The target is the U-box domain of the E3 ubiquitin-protein ligase CHIP from Arabidopsis thaliana.

Target sequence: EVPDYLCCNITLEIFRDPVISPSGVTYERAAILEHLKKVGKFDPITREKIDPANLVPNLAIKEAVAAYLEKHVWA

Starting minibinder: SLAREIFIKAGMIDYFMEYGITPRLARNLRRRIERALREAERQGDRRAARAARGLLRAHRRLVAVSEANN

This is the structural model for those sequences.
Amino acid sequence: EVPDYLCCNITLEIFRDPVISPSGVTYERAAILEHLKKVGKFDPITREKIDPANLVPNLAIKEAVAAYLEKHVWA
Amino acid sequence: SLAREIFIKAGMIDYFMEYGITPRLARNLRRRIERALREAERQGDRRAARAARGLLRAHRRLVAVSEANN
């Protein structure tokens, strides 16, 4: 079973392109961008205002996912 | 941490309450909350266990609202 911290908080799927918000919550890039476009420019979890330009790749989580997938299966 | 995981799950329930959730995602979220509860109980963390049980109650309301709206 895939650990929760390797999965996006909106899609509940394993990360492919994790980005961290200014509030410190990590989302799948496509999912958070869709949320910002269709719902509003705020963090879904913390409700803090988000500028998409301030989303930053979460390289630690990306590396953790890569290591997990290498040991387990194809995503 | 367990406290952070519970905080995030509370935010997810609030988010889905407003914007909707599919049955598949609702089942997945419930399982994650149940795991958090079991871990809180294993650690003897009474505050976290109480919060996780509260999330299960909130999740039941989320499912009920989702079904009523569909």

None of these binders has been made or assayed; all structures and outcomes are predictions.

## Mutant 1

Entry for the binder's Phe16→Leu, Arg32→Lys and Arg35→Asn mutant. Predicted verdict: impaired relative to the starting design, which remains the reference. In that design, Phe16 on helix 1 rests against target Ile10, while on helix 2 Arg32 pairs with target Asp4, and Arg35 with target Glu1 and Asp4. The mutant cannot be placed reliably, so weaker pairing with this acidic patch is only a possible cause.

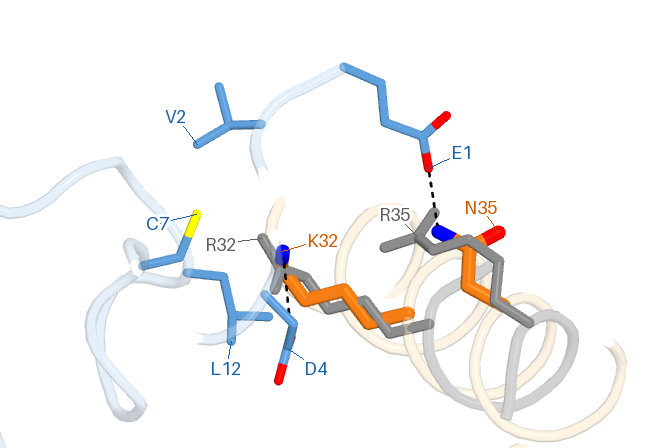
Arg32→Lys and Arg35→Asn, with old side chains gray, new ones orange, and target residues including Glu1 and Asp4 blue. The close-ups each come from a single predicted structure, whose polar contacts are dashed; the discussion ignores those that don't recur across predictions.

## Mutant 2

With Met12→Ile, Glu39→Phe and Asp45→Leu in place, the binder is predicted to outperform the reference. On helix 1, Met12 lies against target Asn9, Leu12 and Ile45; the branched isoleucine meets target Asn9 and Ile10. Binder Tyr19, Leu29 and Arg35 gain packing on target Phe42, Leu12 and Glu1, respectively, suggesting closer seating. Binder positions 39 and 45 make no lasting contact, but may still contribute. All three substitutions carry forward.

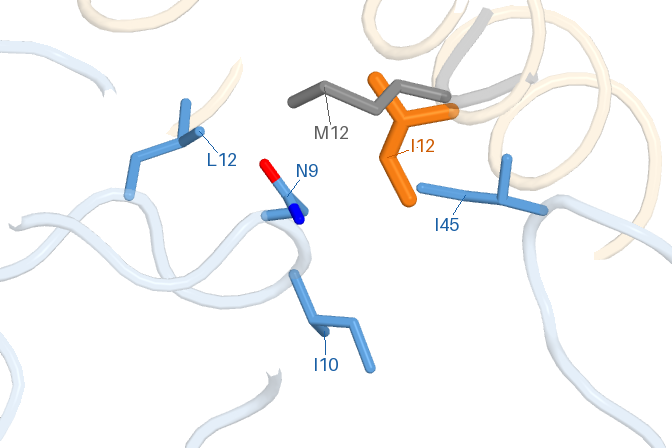
Met12→Ile with target Asn9, Ile10, Leu12 and Ile45.

## Mutant 3

Within the binder, Leu25→Gln, Asn28→Arg and Ala58→Gly decrease predicted affinity. On helix 2, Gln25 and Arg28 keep their predecessors' packing on target Leu12 and add hydrogen bonds to the backbone of target Ile10 and Leu12, respectively. However, binder Ile12, Tyr19 and Leu29 lose their newly gained packing. Gly58, away from the target, may loosen helix 3. The reference stays.

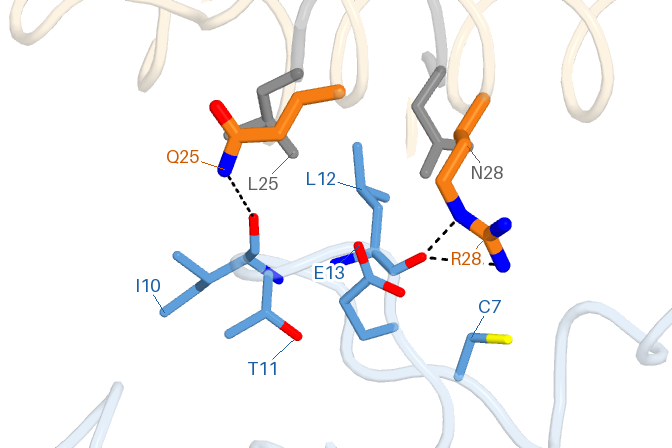
Leu25→Gln and Asn28→Arg beside target Ile10 through Glu13.

## Mutant 4

Modelled engagement of the target by the Ile8→Val, Tyr15→Phe and Phe16→His mutant wanes sharply. In the reference, these helix 1 residues cover a largely nonpolar surface: Ile8 meets target Asn9 and Ile45, Tyr15 target His35 and Pro44, and Phe16 target Ile10. No dependable pose emerges, but phenylalanine lacks the hydroxyl for tyrosine's hydrogen bond to target His35, and the other replacements offer less hydrophobic surface.

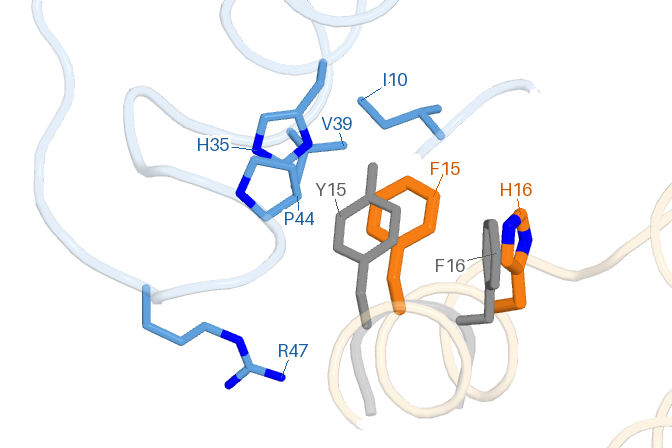
Tyr15→Phe and Phe16→His with target Ile10, His35 and Pro44.

## Mutant 5

Entry for the Leu25→Gln, Asn28→Arg, Arg57→Glu and Ser66→Ala mutant. Predicted verdict: improved binder, and the new reference. Gln25 again trades packing on target Thr11 for a backbone hydrogen bond to target Ile10, and Arg28 now forms a salt bridge with target Glu13. Binder Phe16 gains contact with target Leu12, although Arg35 loses its bridge to target Asp4.

Mutant 3 shares the first two substitutions, so the different outcomes trace to helix 3, where none of the altered residues steadily touches the target. Keeping Ala58, or adding Glu57 and Ala66, may support the fold better.

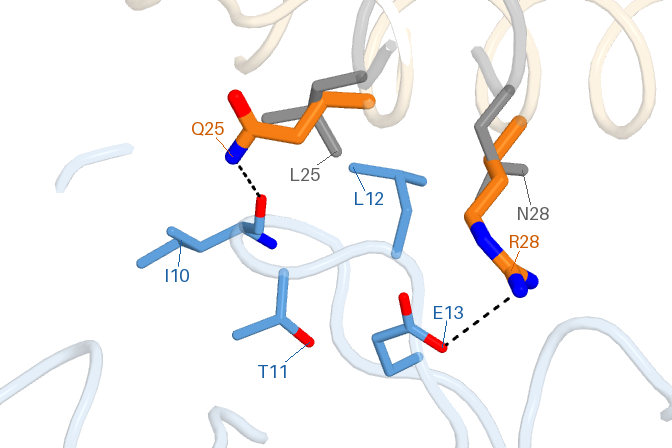
Leu25→Gln and Asn28→Arg with target Ile10, Thr11, Leu12 and Glu13.

## Mutant 6

With Arg4→Tyr, Gln25→Ile, Leu29→Met and Arg32→Phe in place, the binder is predicted to fall far below the reference. Binder positions 4, 25 and 32 lose their hydrogen bonds to the backbone of target Gly24, Ile10 and Val2, respectively. Ile25 and Met29 still lie against target Leu12, but Phe32 sets a nonpolar ring against acidic target Asp4. Packing seems a poor substitute for these polar contacts.

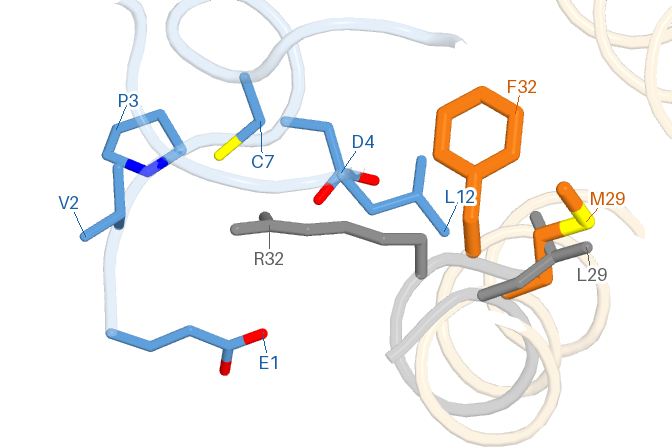
Arg32→Phe and Leu29→Met with target Val2, Asp4, Cys7 and Leu12.

## Mutant 7

Within helix 1, Arg4→His, Phe7→Trp and Tyr15→Leu greatly decrease the binder's predicted affinity. The complex is too uncertain to interpret. Histidine may fall short of target Gly24, which Arg4 reaches, and leucine cannot reproduce tyrosine's hydrogen bond to target His35. Tryptophan adds bulk where Phe7 only grazes target Ile45.

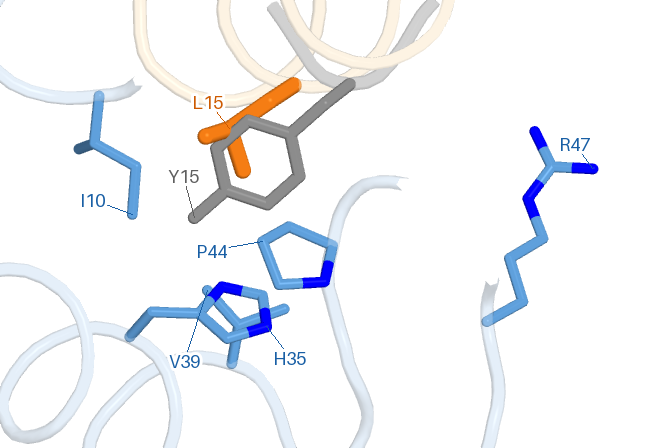
Tyr15→Leu with target Ile10, His35 and Pro44.

## Mutant 8

For the Ile8→Tyr, Ile12→Gln and Glu18→Trp mutant, computed engagement drops steeply. In the reference, both isoleucines sit against target Asn9 and Ile45, and Glu18 pairs with target Arg47. Tryptophan removes that negative charge. Crowding by tyrosine and burial of polar glutamine are also plausible, though there is no trustworthy pose to check.

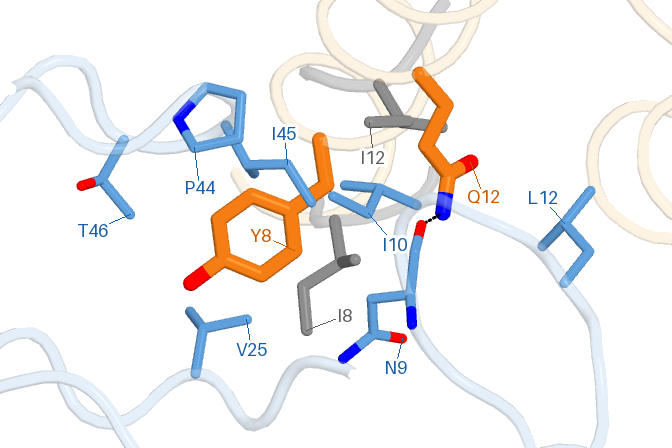
Ile12→Gln and Ile8→Tyr with target Asn9, Ile10 and Ile45.

## Mutant 9

Entry for the Lys9→Gln, Ala10→Ser and Ile21→Val mutant. Predicted verdict: improved binder, with all three carried forward. On helix 1, Gln9 gives up lysine's salt bridge to target Asp4 and hydrogen bond to target Asn9. Neither its neighbour Ser10 nor loop residue Val21 holds a target contact. Elsewhere, binder Arg35 regains its bridge to target Asp4, while Phe7 and Arg24 settle against target Thr46 and Glu13. Other packing is lost, so the contacts do not clearly explain the gain.

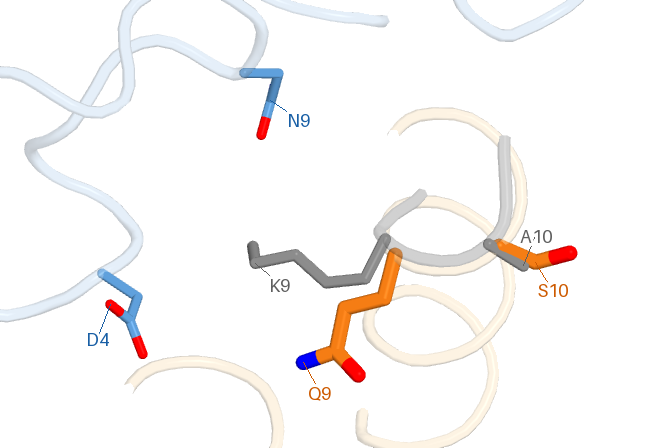
Lys9→Gln and Ala10→Ser with target Asp4 and Asn9.

## Mutant 10

With Ile8→Arg, Phe16→Tyr, Glu18→Lys and Gln25→Ile in place, the binder is expected to underperform the reference by a wide margin. Arg8 only brushes target Asn9, where isoleucine packs, and the charge reversal at binder position 18 ends the bridge to target Arg47. Ile25 loses the backbone hydrogen bond to target Ile10. Tyr16 gains such a bond in place of packing on target Leu12, apparently too little to compensate.

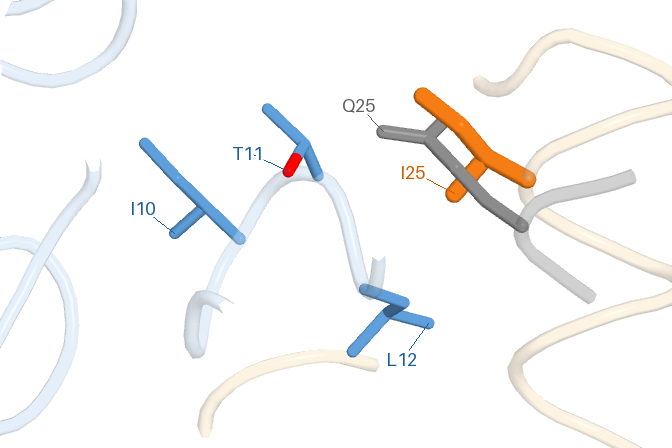
Gln25→Ile with target Ile10, Thr11 and Leu12.

## Mutant 11

Within the binder, Arg4→Met, Phe16→Tyr and Arg32→Phe sharply reduce predicted affinity. The mutant's placement is unresolved. Its nonpolar replacements presumably forfeit the hydrogen bonds from Arg4 to target Gly24 and from Arg32 to target Asn9, while Tyr16 adds a hydroxyl to a ring that otherwise rests on target Leu12.

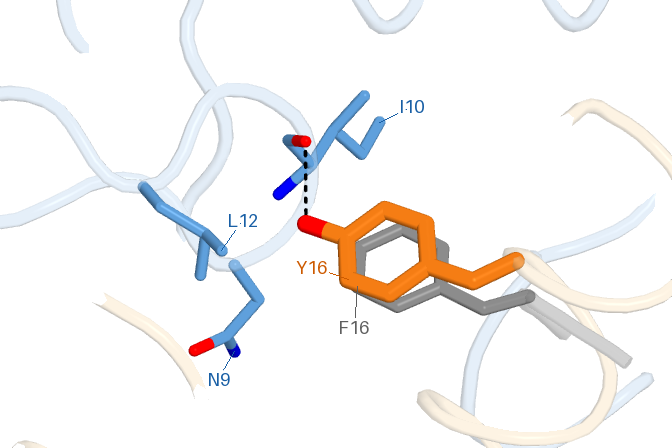
Phe16→Tyr with target Asn9, Ile10 and Leu12.

## Mutant 12

Predicted engagement by the Asp14→Pro, Gln25→Leu and Arg28→Asn mutant weakens greatly. Binder positions 25 and 28 revert to their starting residues, removing the side chains that bond to the target's loop at Ile10, Leu12 and Glu13. Asp14 scarcely reaches target Arg47, but proline there could disrupt helix 1. No reliable structure emerges, and either effect could matter.

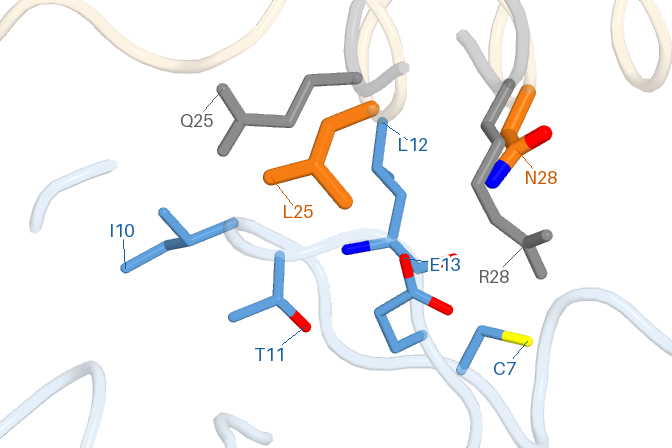
Arg28→Asn and Gln25→Leu overlaid on the earlier design's pose, with target Ile10 through Glu13.

## Mutant 13

Entry for the Tyr19→Phe, Gln25→Ile and Arg28→Val mutant. Predicted verdict: severely impaired binder. Phe19 on helix 1 keeps target Val39 but loses target Phe42. Ile25 and Val28 lean on target Leu12, without the former backbone hydrogen bonds or the bridge to target Glu13. Binder Tyr15 also loses its bond to target His35. Hydrophobic contact alone again appears insufficient.

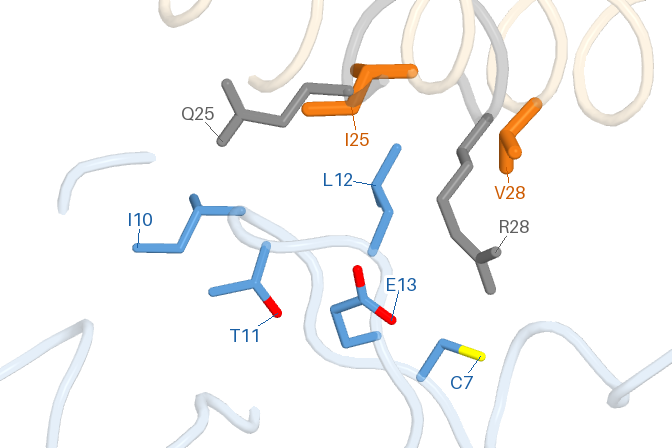
Arg28→Val and Gln25→Ile with target Ile10, Leu12 and Glu13.

## Mutant 14

With Ile12→Leu, Arg32→Val and Arg35→Lys in place, the binder is predicted to trail the reference badly. Its pose is uncertain. Leucine's different branching may fit less well against target Asn9 and Ile45, and valine cannot supply Arg32's hydrogen bond to target Asn9. Lys35 keeps a positive charge but may pair differently with target Asp4.

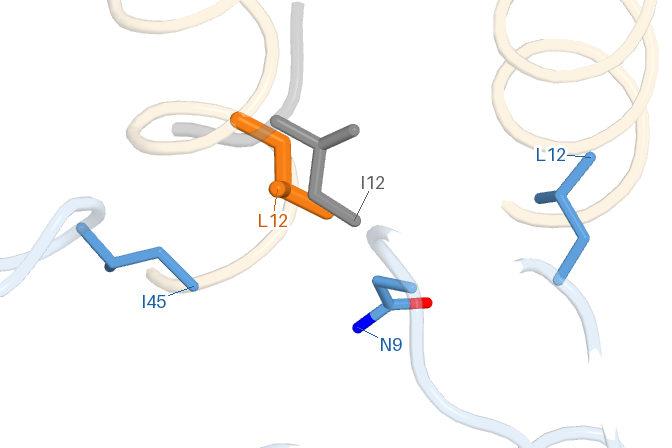
Binder Ile12→Leu with target Asn9, Leu12 and Ile45.

## Mutant 15

Within helix 2, Arg24→Asn, Gln25→Arg and Arg28→Trp strongly decrease the binder's computed affinity. Asn24 loses steady contact and Trp28 merely packs against target Leu12, so neither retains arginine's salt bridge to target Glu13. Arg25 bonds to the backbone of target Thr11 instead of Ile10 and does not take over the bridge. The placement of positive charge therefore seems to matter.

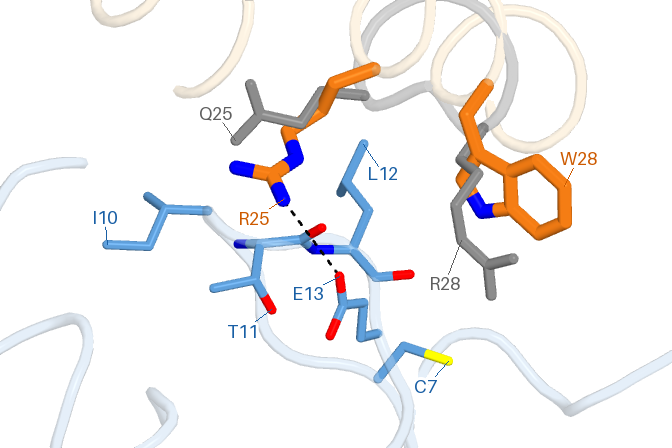
Gln25→Arg and Arg28→Trp with target Thr11, Leu12 and Glu13.

## Mutant 16

Modelled engagement by the Phe16→Ile, Glu18→Asp and Leu29→Tyr mutant falls steeply. With no credible pose, the reasons are tentative. Isoleucine removes the ring lying on target Leu12, and the shorter aspartate may not reach target Arg47. Tyrosine may crowd the spot where Leu29 lightly touches target Leu12.

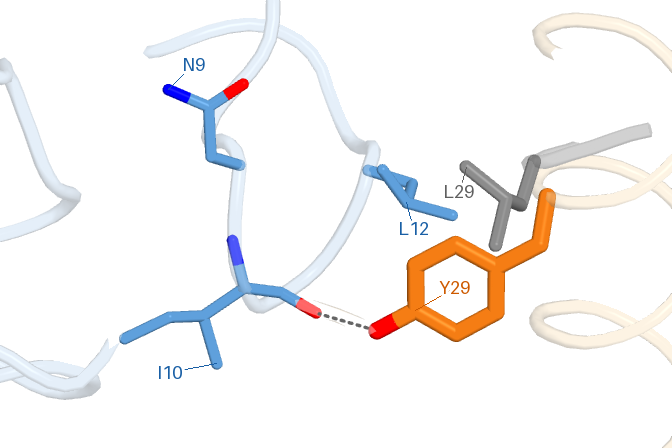
Leu29→Tyr with target Asn9, Ile10 and Leu12.

## Mutant 17

Entry for the Tyr15→Met, Arg32→Gln and Arg35→Asn mutant. Predicted verdict: greatly impaired binder. Methionine lacks the ring and hydroxyl with which Tyr15 engages target Ile10, His35 and Pro44, and the neutral amides remove positive charge beside target Asp4. Both helices may lose their hold, although the complex cannot be modelled with confidence.

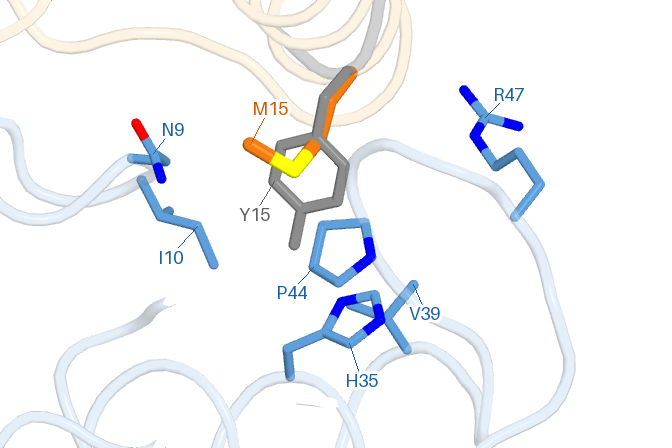
Tyr15→Met overlaid on the earlier design's pose, with target Ile10, His35 and Pro44.

## Overall result

The best design is mutant 9, which also carries the substitutions of mutants 2 and 5. It is predicted to be far better than the starting binder, with a confidently modelled interface.

Final sequence: SLAREIFIQSGIIDYFMEYGVTPRQARRLRRRIERALRFAERQGLRRAARAARGLLEAHRRLVAVAEANN

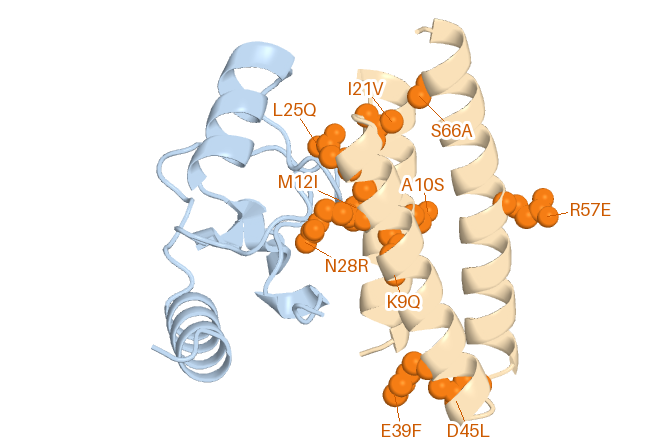
The final complex, with the target pale blue, the binder pale orange and side chains that differ from the start as orange spheres.

## What the target favors

Every mutant combines substitutions, so preferences at single positions are inferences.

On binder helix 1, the predictions favor a hydrophobic face with polar anchors. Ile8 and Ile12 cover the region of target Asn9 and Ile45, Phe16 meets target Leu12, and Tyr19 meets target Val39 and Phe42. Tyr15 supplies both aromatic packing and a hydrogen bond to target His35. At the edges, long charged side chains are favored: Arg4 for the backbone of target Gly24, and Glu18 for target Arg47.

On helix 2, they favor hydrogen-bond donors and well-placed positive charge: Gln25 for the backbone of target Ile10, Arg24 and Arg28 for target Glu13, and Arg32 and Arg35 around target Asn9 and Asp4. Not every salt bridge is needed, since the best design does without that of binder Lys9.

The predictions argue against exchanging these polar anchors for nonpolar side chains, replacing binder Tyr15 or Phe16, or shortening Glu18 or reversing its charge. More tentatively, they disfavor glycine or proline within the helices, even at positions that make little or no contact with the target.